The target is a DUF2271 domain-containing protein from Gilvimarinus, possibly one domain of a longer chain: MVSVKRLFIALVTGLCVNAQATELSITLEIPSMNVAEYHNPYVAVWIMHSASREITNGTVWYQIDENAEGEKWLKDMRLWWRRTGRSLDVPIDGVTAATHKPGTYNIDLNHITGELKPGPNQLYIEAAREVGGRELLSVEFDWPVQQAQSLTVQGETELGDIVVTLQP

The binder is a minibinder of 83 residues, and its starting sequence is: GEENMKGGLFAFKVEKEDFKEALKELEHIGLTNAKTIPVKDKDGKDFYIVFVVSKNKKQILLSRSVASDYSTVPKKDIKVIEL

The site on the target mixes charge and grease. One helix supplies Asp76, Arg78, Leu79, Arg82 and Arg83. Neighbouring strands add Met48, Arg53, Gln122, Tyr124, Glu126, Arg134, Leu136, Leu137, Ser138 and Glu140, and loops bring in Ser50, Met77 and Glu156. With five arginines but also leucines and a tyrosine, it offers openings to several kinds of side chain.

Structures and verdicts alike come from computation, not from measurement. Each variant is compared with the parent sequence, meaning the best version so far.

## Asp69→Trp

Does Asp69→Trp weaken the interaction between the binder and the target? Asp69 sits on the binder's second helix. The parent sequence has no reliably modelled placement on the target, so its contacts can't be named.

Yes, the predicted interaction weakens, and Asp69 stays. Trp69 doesn't produce a trustworthy placement either. The change swaps a small acid for a large aromatic, but with no dependable contacts on either side, the model doesn't explain the result.

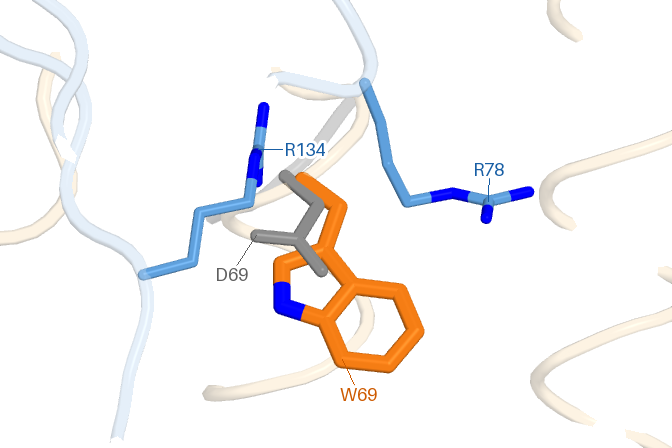
Asp69→Trp on the binder, with the old side chain in gray, the new one in orange, and target residues Arg78 and Arg134 in blue. The close-ups each come from a single predicted structure, whose polar contacts are dashed; only those that persist from model to model count as bonds in the text.

## Glu15→Gln

Would ordering Glu15→Gln give me a better binder than I have now? Glu15 lies on the binder's first strand, and its contacts in the parent sequence are again too uncertain to describe.

Yes, a better binder is predicted, and Gln15 is carried forward. It now hydrogen-bonds to the target's Arg78 and rests against it. A polar side chain is a reasonable partner for arginine, but Glu could play that part too, so the contacts don't show why Gln does better.

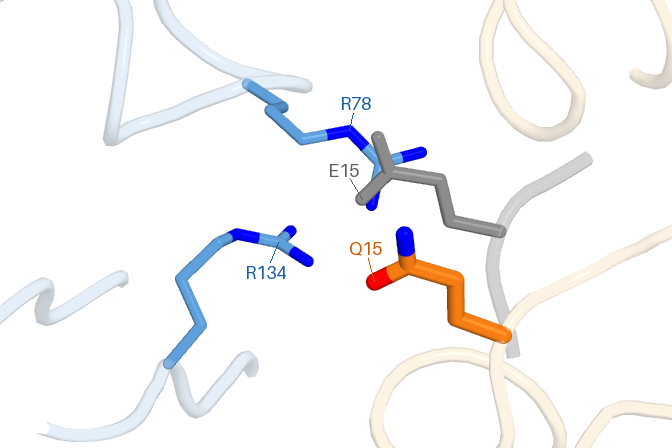
Glu15→Gln on the binder, shown near target residues Arg78 and Arg134.

## Thr72→Asp

Imagine a version of this binder that differs from the parent sequence only by Thr72→Asp. How would its affinity for the target compare? Thr72 is in the loop after the second helix, where it lies against the target's Arg82.

Higher affinity is predicted, and Asp72 joins the parent sequence. It keeps the contact with Arg82 and forms salt bridges with both Arg78 and Arg82. The likely reason is charge: an acid facing two arginines has more to offer than a neutral threonine.

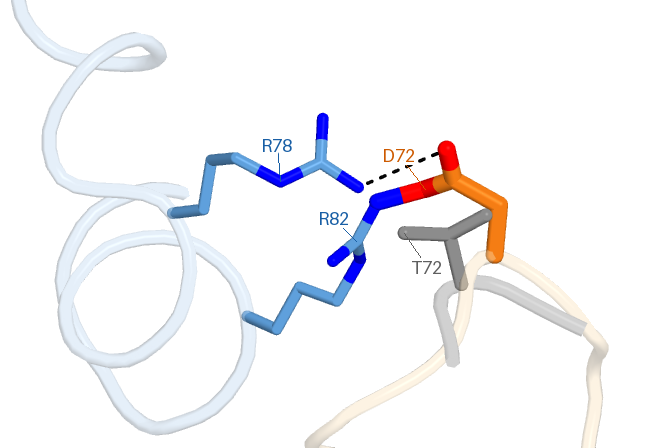
Thr72→Asp on the binder, facing target residues Arg78 and Arg82.

## Glu25→Asn with His28→Glu

Do Glu25→Asn and His28→Glu, made together, weaken the interaction between the binder and the target? Both positions are on the first helix. Glu25 forms salt bridges with the target's Arg53 and Arg83 and a hydrogen bond to Tyr124. His28 sits against Gln122 and Glu140, with a hydrogen bond to Glu140.

Yes, the predicted interaction weakens a great deal, and neither change is kept. Asn25 has only faint contact with Met48, Arg53 and Arg83, while Glu28 moves against Ser50. The whole binder shifts: its Glu21 picks up a salt bridge with Arg83, but Asp18 loses one with Arg134. Losing the negative charge at 25 probably hurts, though the pair can't be separated.

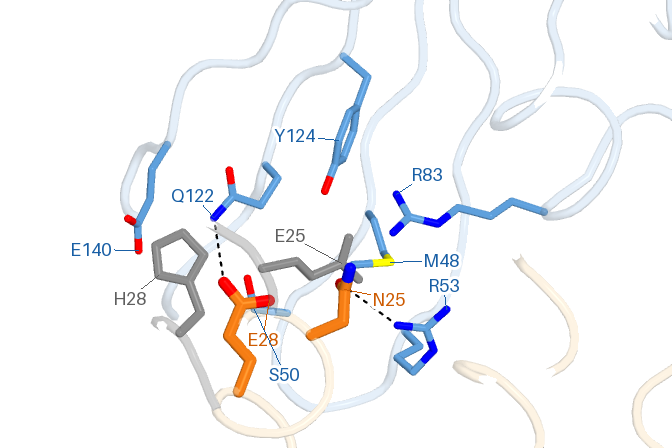
Glu25→Asn and His28→Glu on the binder, with target residues including Arg53, Arg83, Gln122, Tyr124 and Glu140.

## Glu25→Asp with Asp69→Glu

Would ordering Glu25→Asp together with Asp69→Glu give me a better binder than I have now? Glu25 holds Arg53, Arg83 and Tyr124 as before. Asp69, now reliably placed, forms a salt bridge with the target's Arg83.

No, a worse binder is predicted, and both original residues stay. Asp25 keeps its two salt bridges but loses the hydrogen bond to Tyr124, and Glu69 keeps Arg83 while adding a salt bridge with Arg53. The acids are all still there, so charge alone doesn't account for the drop. The shorter side chain at 25 may matter, but the two changes came together.

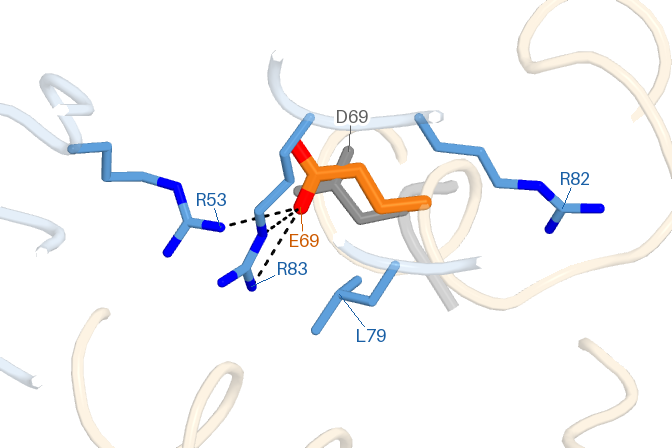
Asp69→Glu on the binder, near target residues Arg53, Leu79, Arg82 and Arg83.

## Arg64→Lys

Imagine a version of this binder that differs from the parent sequence only by Arg64→Lys. How would its affinity for the target compare? Arg64 is on the second helix and has no lasting contact with the target.

Lower affinity is predicted, so Arg64 remains. Lys64 doesn't reach the target either, and the positive charge is unchanged. Nothing in the contacts explains the loss.

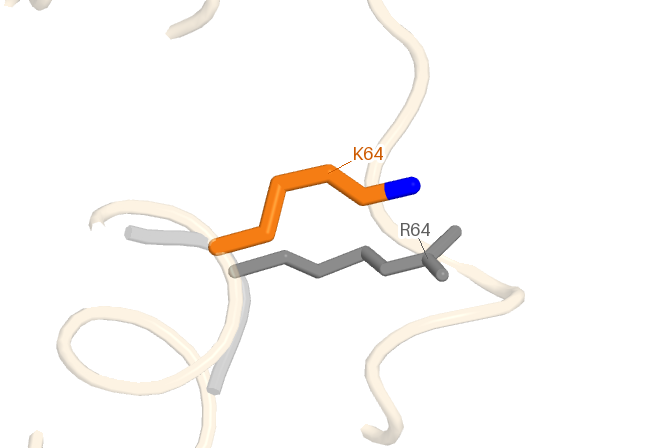
Arg64→Lys on the binder's second helix, with no target residue close enough to be drawn.

## Glu17→Ala with Val66→Ile

Do Glu17→Ala and Val66→Ile, made together, weaken the interaction between the binder and the target? Glu17, on the first helix, only grazes the target's Arg134 and Leu136. Val66, on the second, has a similarly light contact with Arg53.

No, the interaction is predicted to tighten, and both changes are carried forward. Ala17 touches the same two residues just as lightly, while Ile66 now sits firmly against Arg53. The larger greasy side chain plausibly helps by covering more of that arginine, but the pair was tried only as a pair, so the credit can't be assigned.

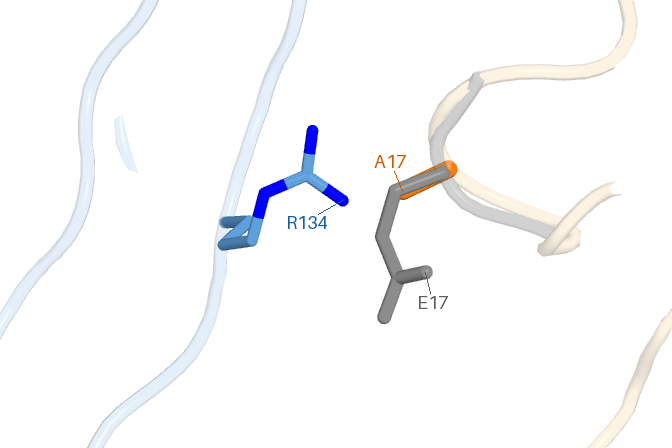
Glu17→Ala on the binder, near target residue Arg134.

## Val73→Tyr

Would ordering Val73→Tyr give me a better binder than I have now? Val73 follows Asp72 in the loop and makes slight contact with the target's Arg82.

No, an equivalent binder is predicted, and Val73 stays. Tyr73 has no steady contact with the target. Around it, Asp72 loses its salt bridge with Arg82, while the backbones of Asp69 and Ser71 gain hydrogen bonds to Arg82 and that of Tyr70 gains one to Arg78. These gains and losses may roughly cancel.

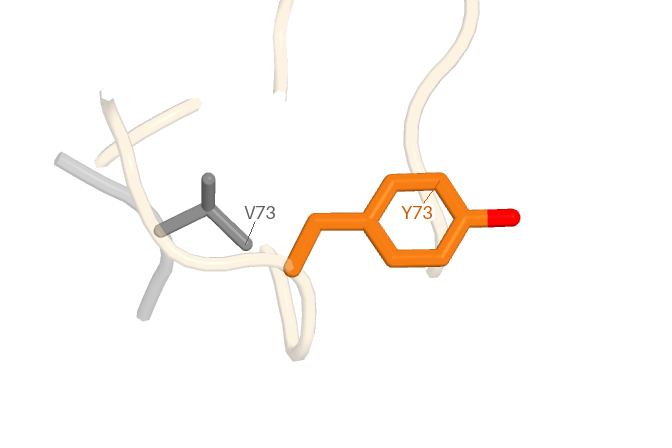
Val73→Tyr in the binder's loop, with no target residue close enough to be drawn.

## His28→Arg with Ser63→Ala

Imagine a version of this binder that differs from the parent sequence only by His28→Arg and Ser63→Ala. How would its affinity for the target compare? His28 touches Gln122 and Glu140 and hydrogen-bonds to the latter. Ser63, on the second helix, has no steady contact.

Comparable affinity is predicted, and neither change is adopted. Arg28 stays against Gln122 and turns the link to Glu140 into a salt bridge, as its positive charge would allow. Ala63 still touches nothing. Elsewhere, Asp72 gains a salt bridge with Arg78, but Gln15 loses its hydrogen bond to that same arginine.

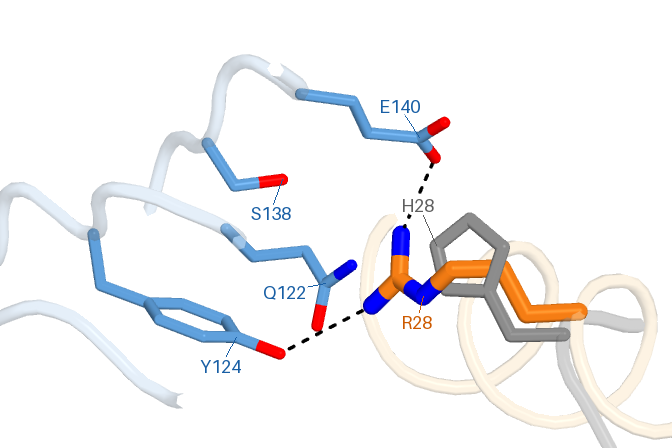
His28→Arg on the binder, near target residues Gln122, Tyr124, Ser138 and Glu140.

## Ile66→Lys

Does Ile66→Lys weaken the interaction between the binder and the target? Ile66 lies against the target's Arg53.

Yes, the predicted interaction weakens severely, and Ile66 stays. The model can no longer place this variant dependably, so no contacts can be given for Lys66. The likely trouble is charge: a lysine here would put a positive group near arginines.

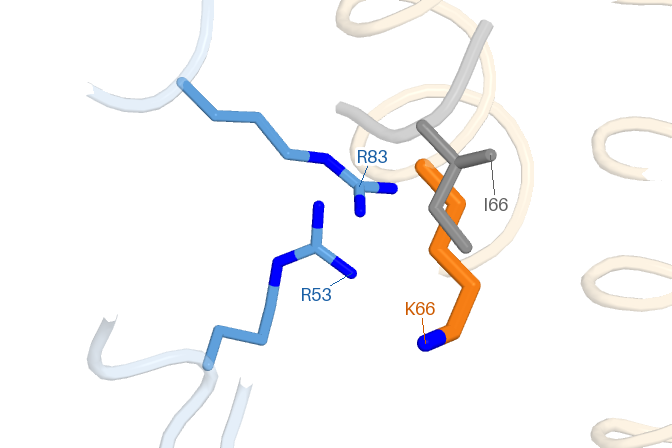
Ile66→Lys on the binder, near target residues Arg53 and Arg83.

## Glu25→Lys with Tyr70→Glu

Would ordering Glu25→Lys together with Tyr70→Glu give me a better binder than I have now? Glu25 contacts Met48 and holds salt bridges with Arg53 and Arg83. Tyr70, on the second helix, rests on the target's Leu79.

No, a much worse binder is predicted, and both residues are retained. The variant has no dependable placement. Lys25 would set positive charge against two arginines, and Glu70 would offer a charge to a leucine. Either could be harmful, and this test doesn't separate them.

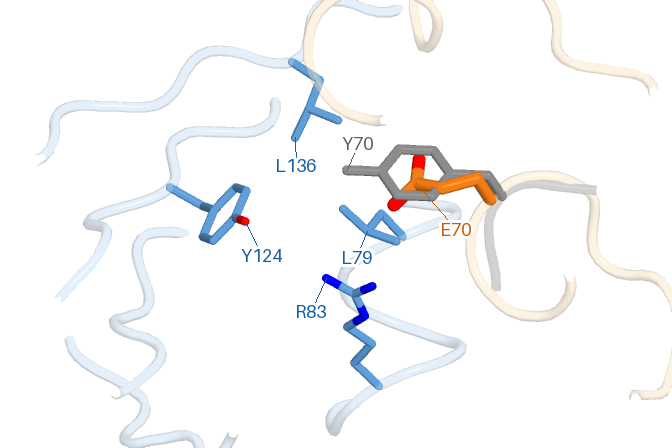
Tyr70→Glu on the binder, near target residues Leu79, Arg83, Tyr124 and Leu136.

## Glu21→Phe

Imagine a version of this binder that differs from the parent sequence only by Glu21→Phe. How would its affinity for the target compare? Glu21, on the first helix, lies along Leu136, Leu137 and Ser138, and hydrogen-bonds to both the side chain and the backbone of Ser138.

Lower affinity is predicted, so Glu21 stays. Phe21 still covers the same three residues but can't form the side-chain hydrogen bonds, which probably accounts for some of the loss. Nearby, Lys24 also loses its hydrogen bond to Ser138, and Gln15 loses one to Arg134.

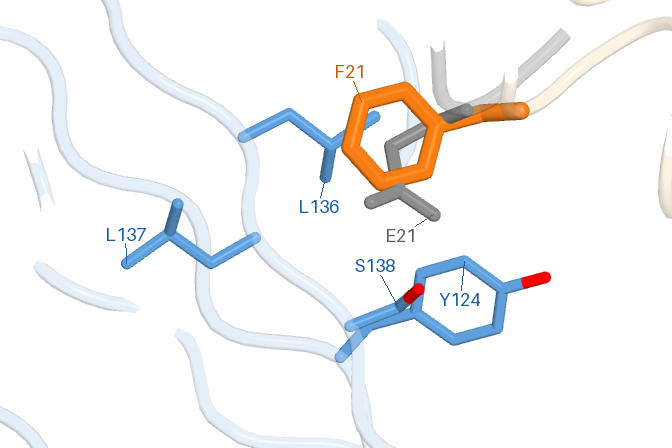
Glu21→Phe on the binder, near target residues Tyr124, Leu136, Leu137 and Ser138.

## Ile66→Gln

Does Ile66→Gln weaken the interaction between the binder and the target? Ile66 is still seated against Arg53.

Yes, the predicted interaction weakens, though less drastically than with lysine, and Ile66 remains. Gln66 has only light contact with Arg53 and Arg83. Asp72 gains a salt bridge with Arg78, yet the variant still falls short. A greasy side chain seems to suit this spot better than a polar one.

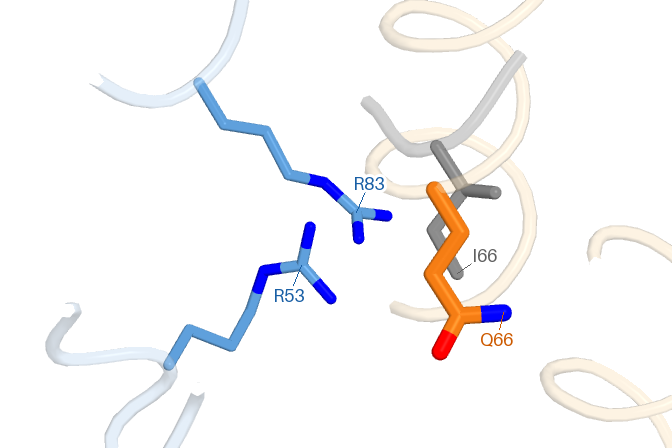
Ile66→Gln on the binder, near target residues Arg53 and Arg83.

## Asp72→Pro

Would ordering Asp72→Pro give me a better binder than I have now? Asp72 contacts the target's Arg82 and forms a salt bridge with it.

No, a much worse binder is predicted, and Asp72 stays. Pro72 only brushes Arg78 and Arg82. The backbone of Ser71 gains a hydrogen bond to Arg82, but that doesn't rescue the variant. Loss of the acid is the likely cause, in keeping with the earlier gain from threonine to aspartate.

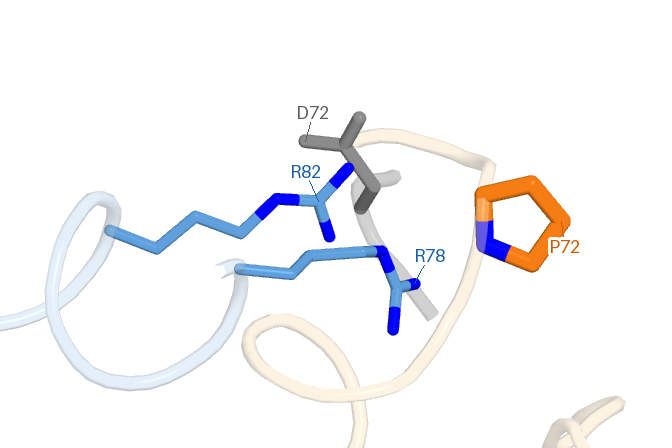
Asp72→Pro in the binder's loop, near target residues Arg78 and Arg82.

## Asp18→Tyr with Ser68→Ala

Imagine a version of this binder that differs from the parent sequence only by Asp18→Tyr and Ser68→Ala. How would its affinity for the target compare? Asp18, on the first helix, forms salt bridges with Arg78 and Arg134. Ser68, on the second, has marginal contact with Arg82.

Higher affinity is predicted, and both changes are kept. Tyr18 gives up the salt bridges but spreads over Arg78, Glu126, Arg134 and Leu136, with hydrogen bonds to Glu126 and to the backbone of Arg78. The backbone at Ala68 hydrogen-bonds to Arg82. Gln15 loses its hydrogen bonds to Arg78 and Arg134. Tyrosine's broad aromatic ring and polar hydroxyl may suit this mixed patch, but the two changes weren't tested apart.

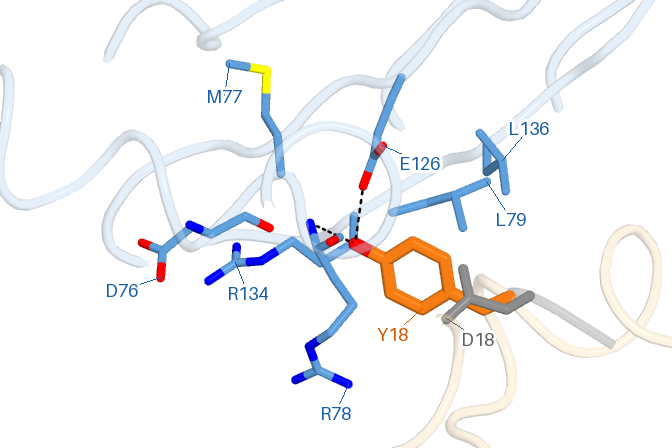
Asp18→Tyr on the binder, near target residues including Arg78, Glu126, Arg134 and Leu136.

## The final design

This last variant is the best of the series, and it's predicted to be far better than the starting sequence. It carries Glu15→Gln, Glu17→Ala, Asp18→Tyr, Val66→Ile, Ser68→Ala and Thr72→Asp, and its modelled interface is now a confident one: GEENMKGGLFAFKVQKAYFKEALKELEHIGLTNAKTIPVKDKDGKDFYIVFVVSKNKKQILLSRSIAADYSDVPKKDIKVIEL

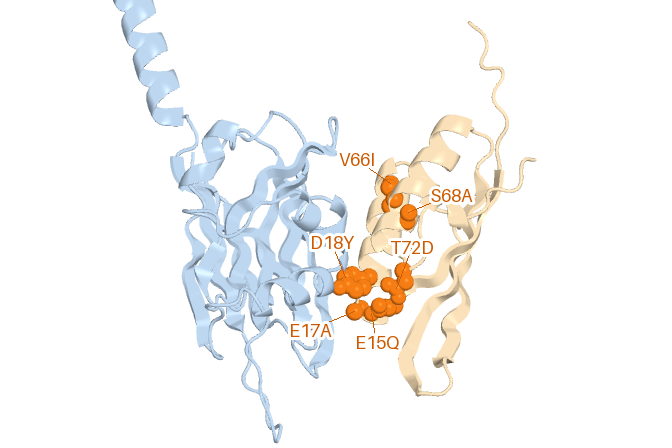
The whole final complex, with the target in pale blue, the binder in pale orange, and the side chains that differ from the start as orange spheres.

## What this target wants from a binder

The predictions favor acids facing the target's arginines. Position 72 is the clearest case: aspartate beats both threonine and proline. At 25, glutamate outdoes asparagine, aspartate and lysine, though each was tried alongside another change. Asp69, which pairs with Arg83, also looks worth keeping, since neither tryptophan nor glutamate improved on it, the latter in a pair.

Position 66 wants a greasy side chain against Arg53. Isoleucine is favored over glutamine and, by a wide margin, over lysine; its edge over valine is less certain. Tyr70 on Leu79 probably belongs to the same theme.

Glu21 is best left able to hydrogen-bond to Ser138, where grease alone falls short. At 18, a tyrosine that combines breadth with polarity looks promising, with the credit shared with Ala68.

Above all, avoid placing positive charge beside the arginines or removing the acids that meet them. Positions 28 and 73 seem more forgiving. Arg64 is a caution: a residue with no steady contact can still matter to the prediction.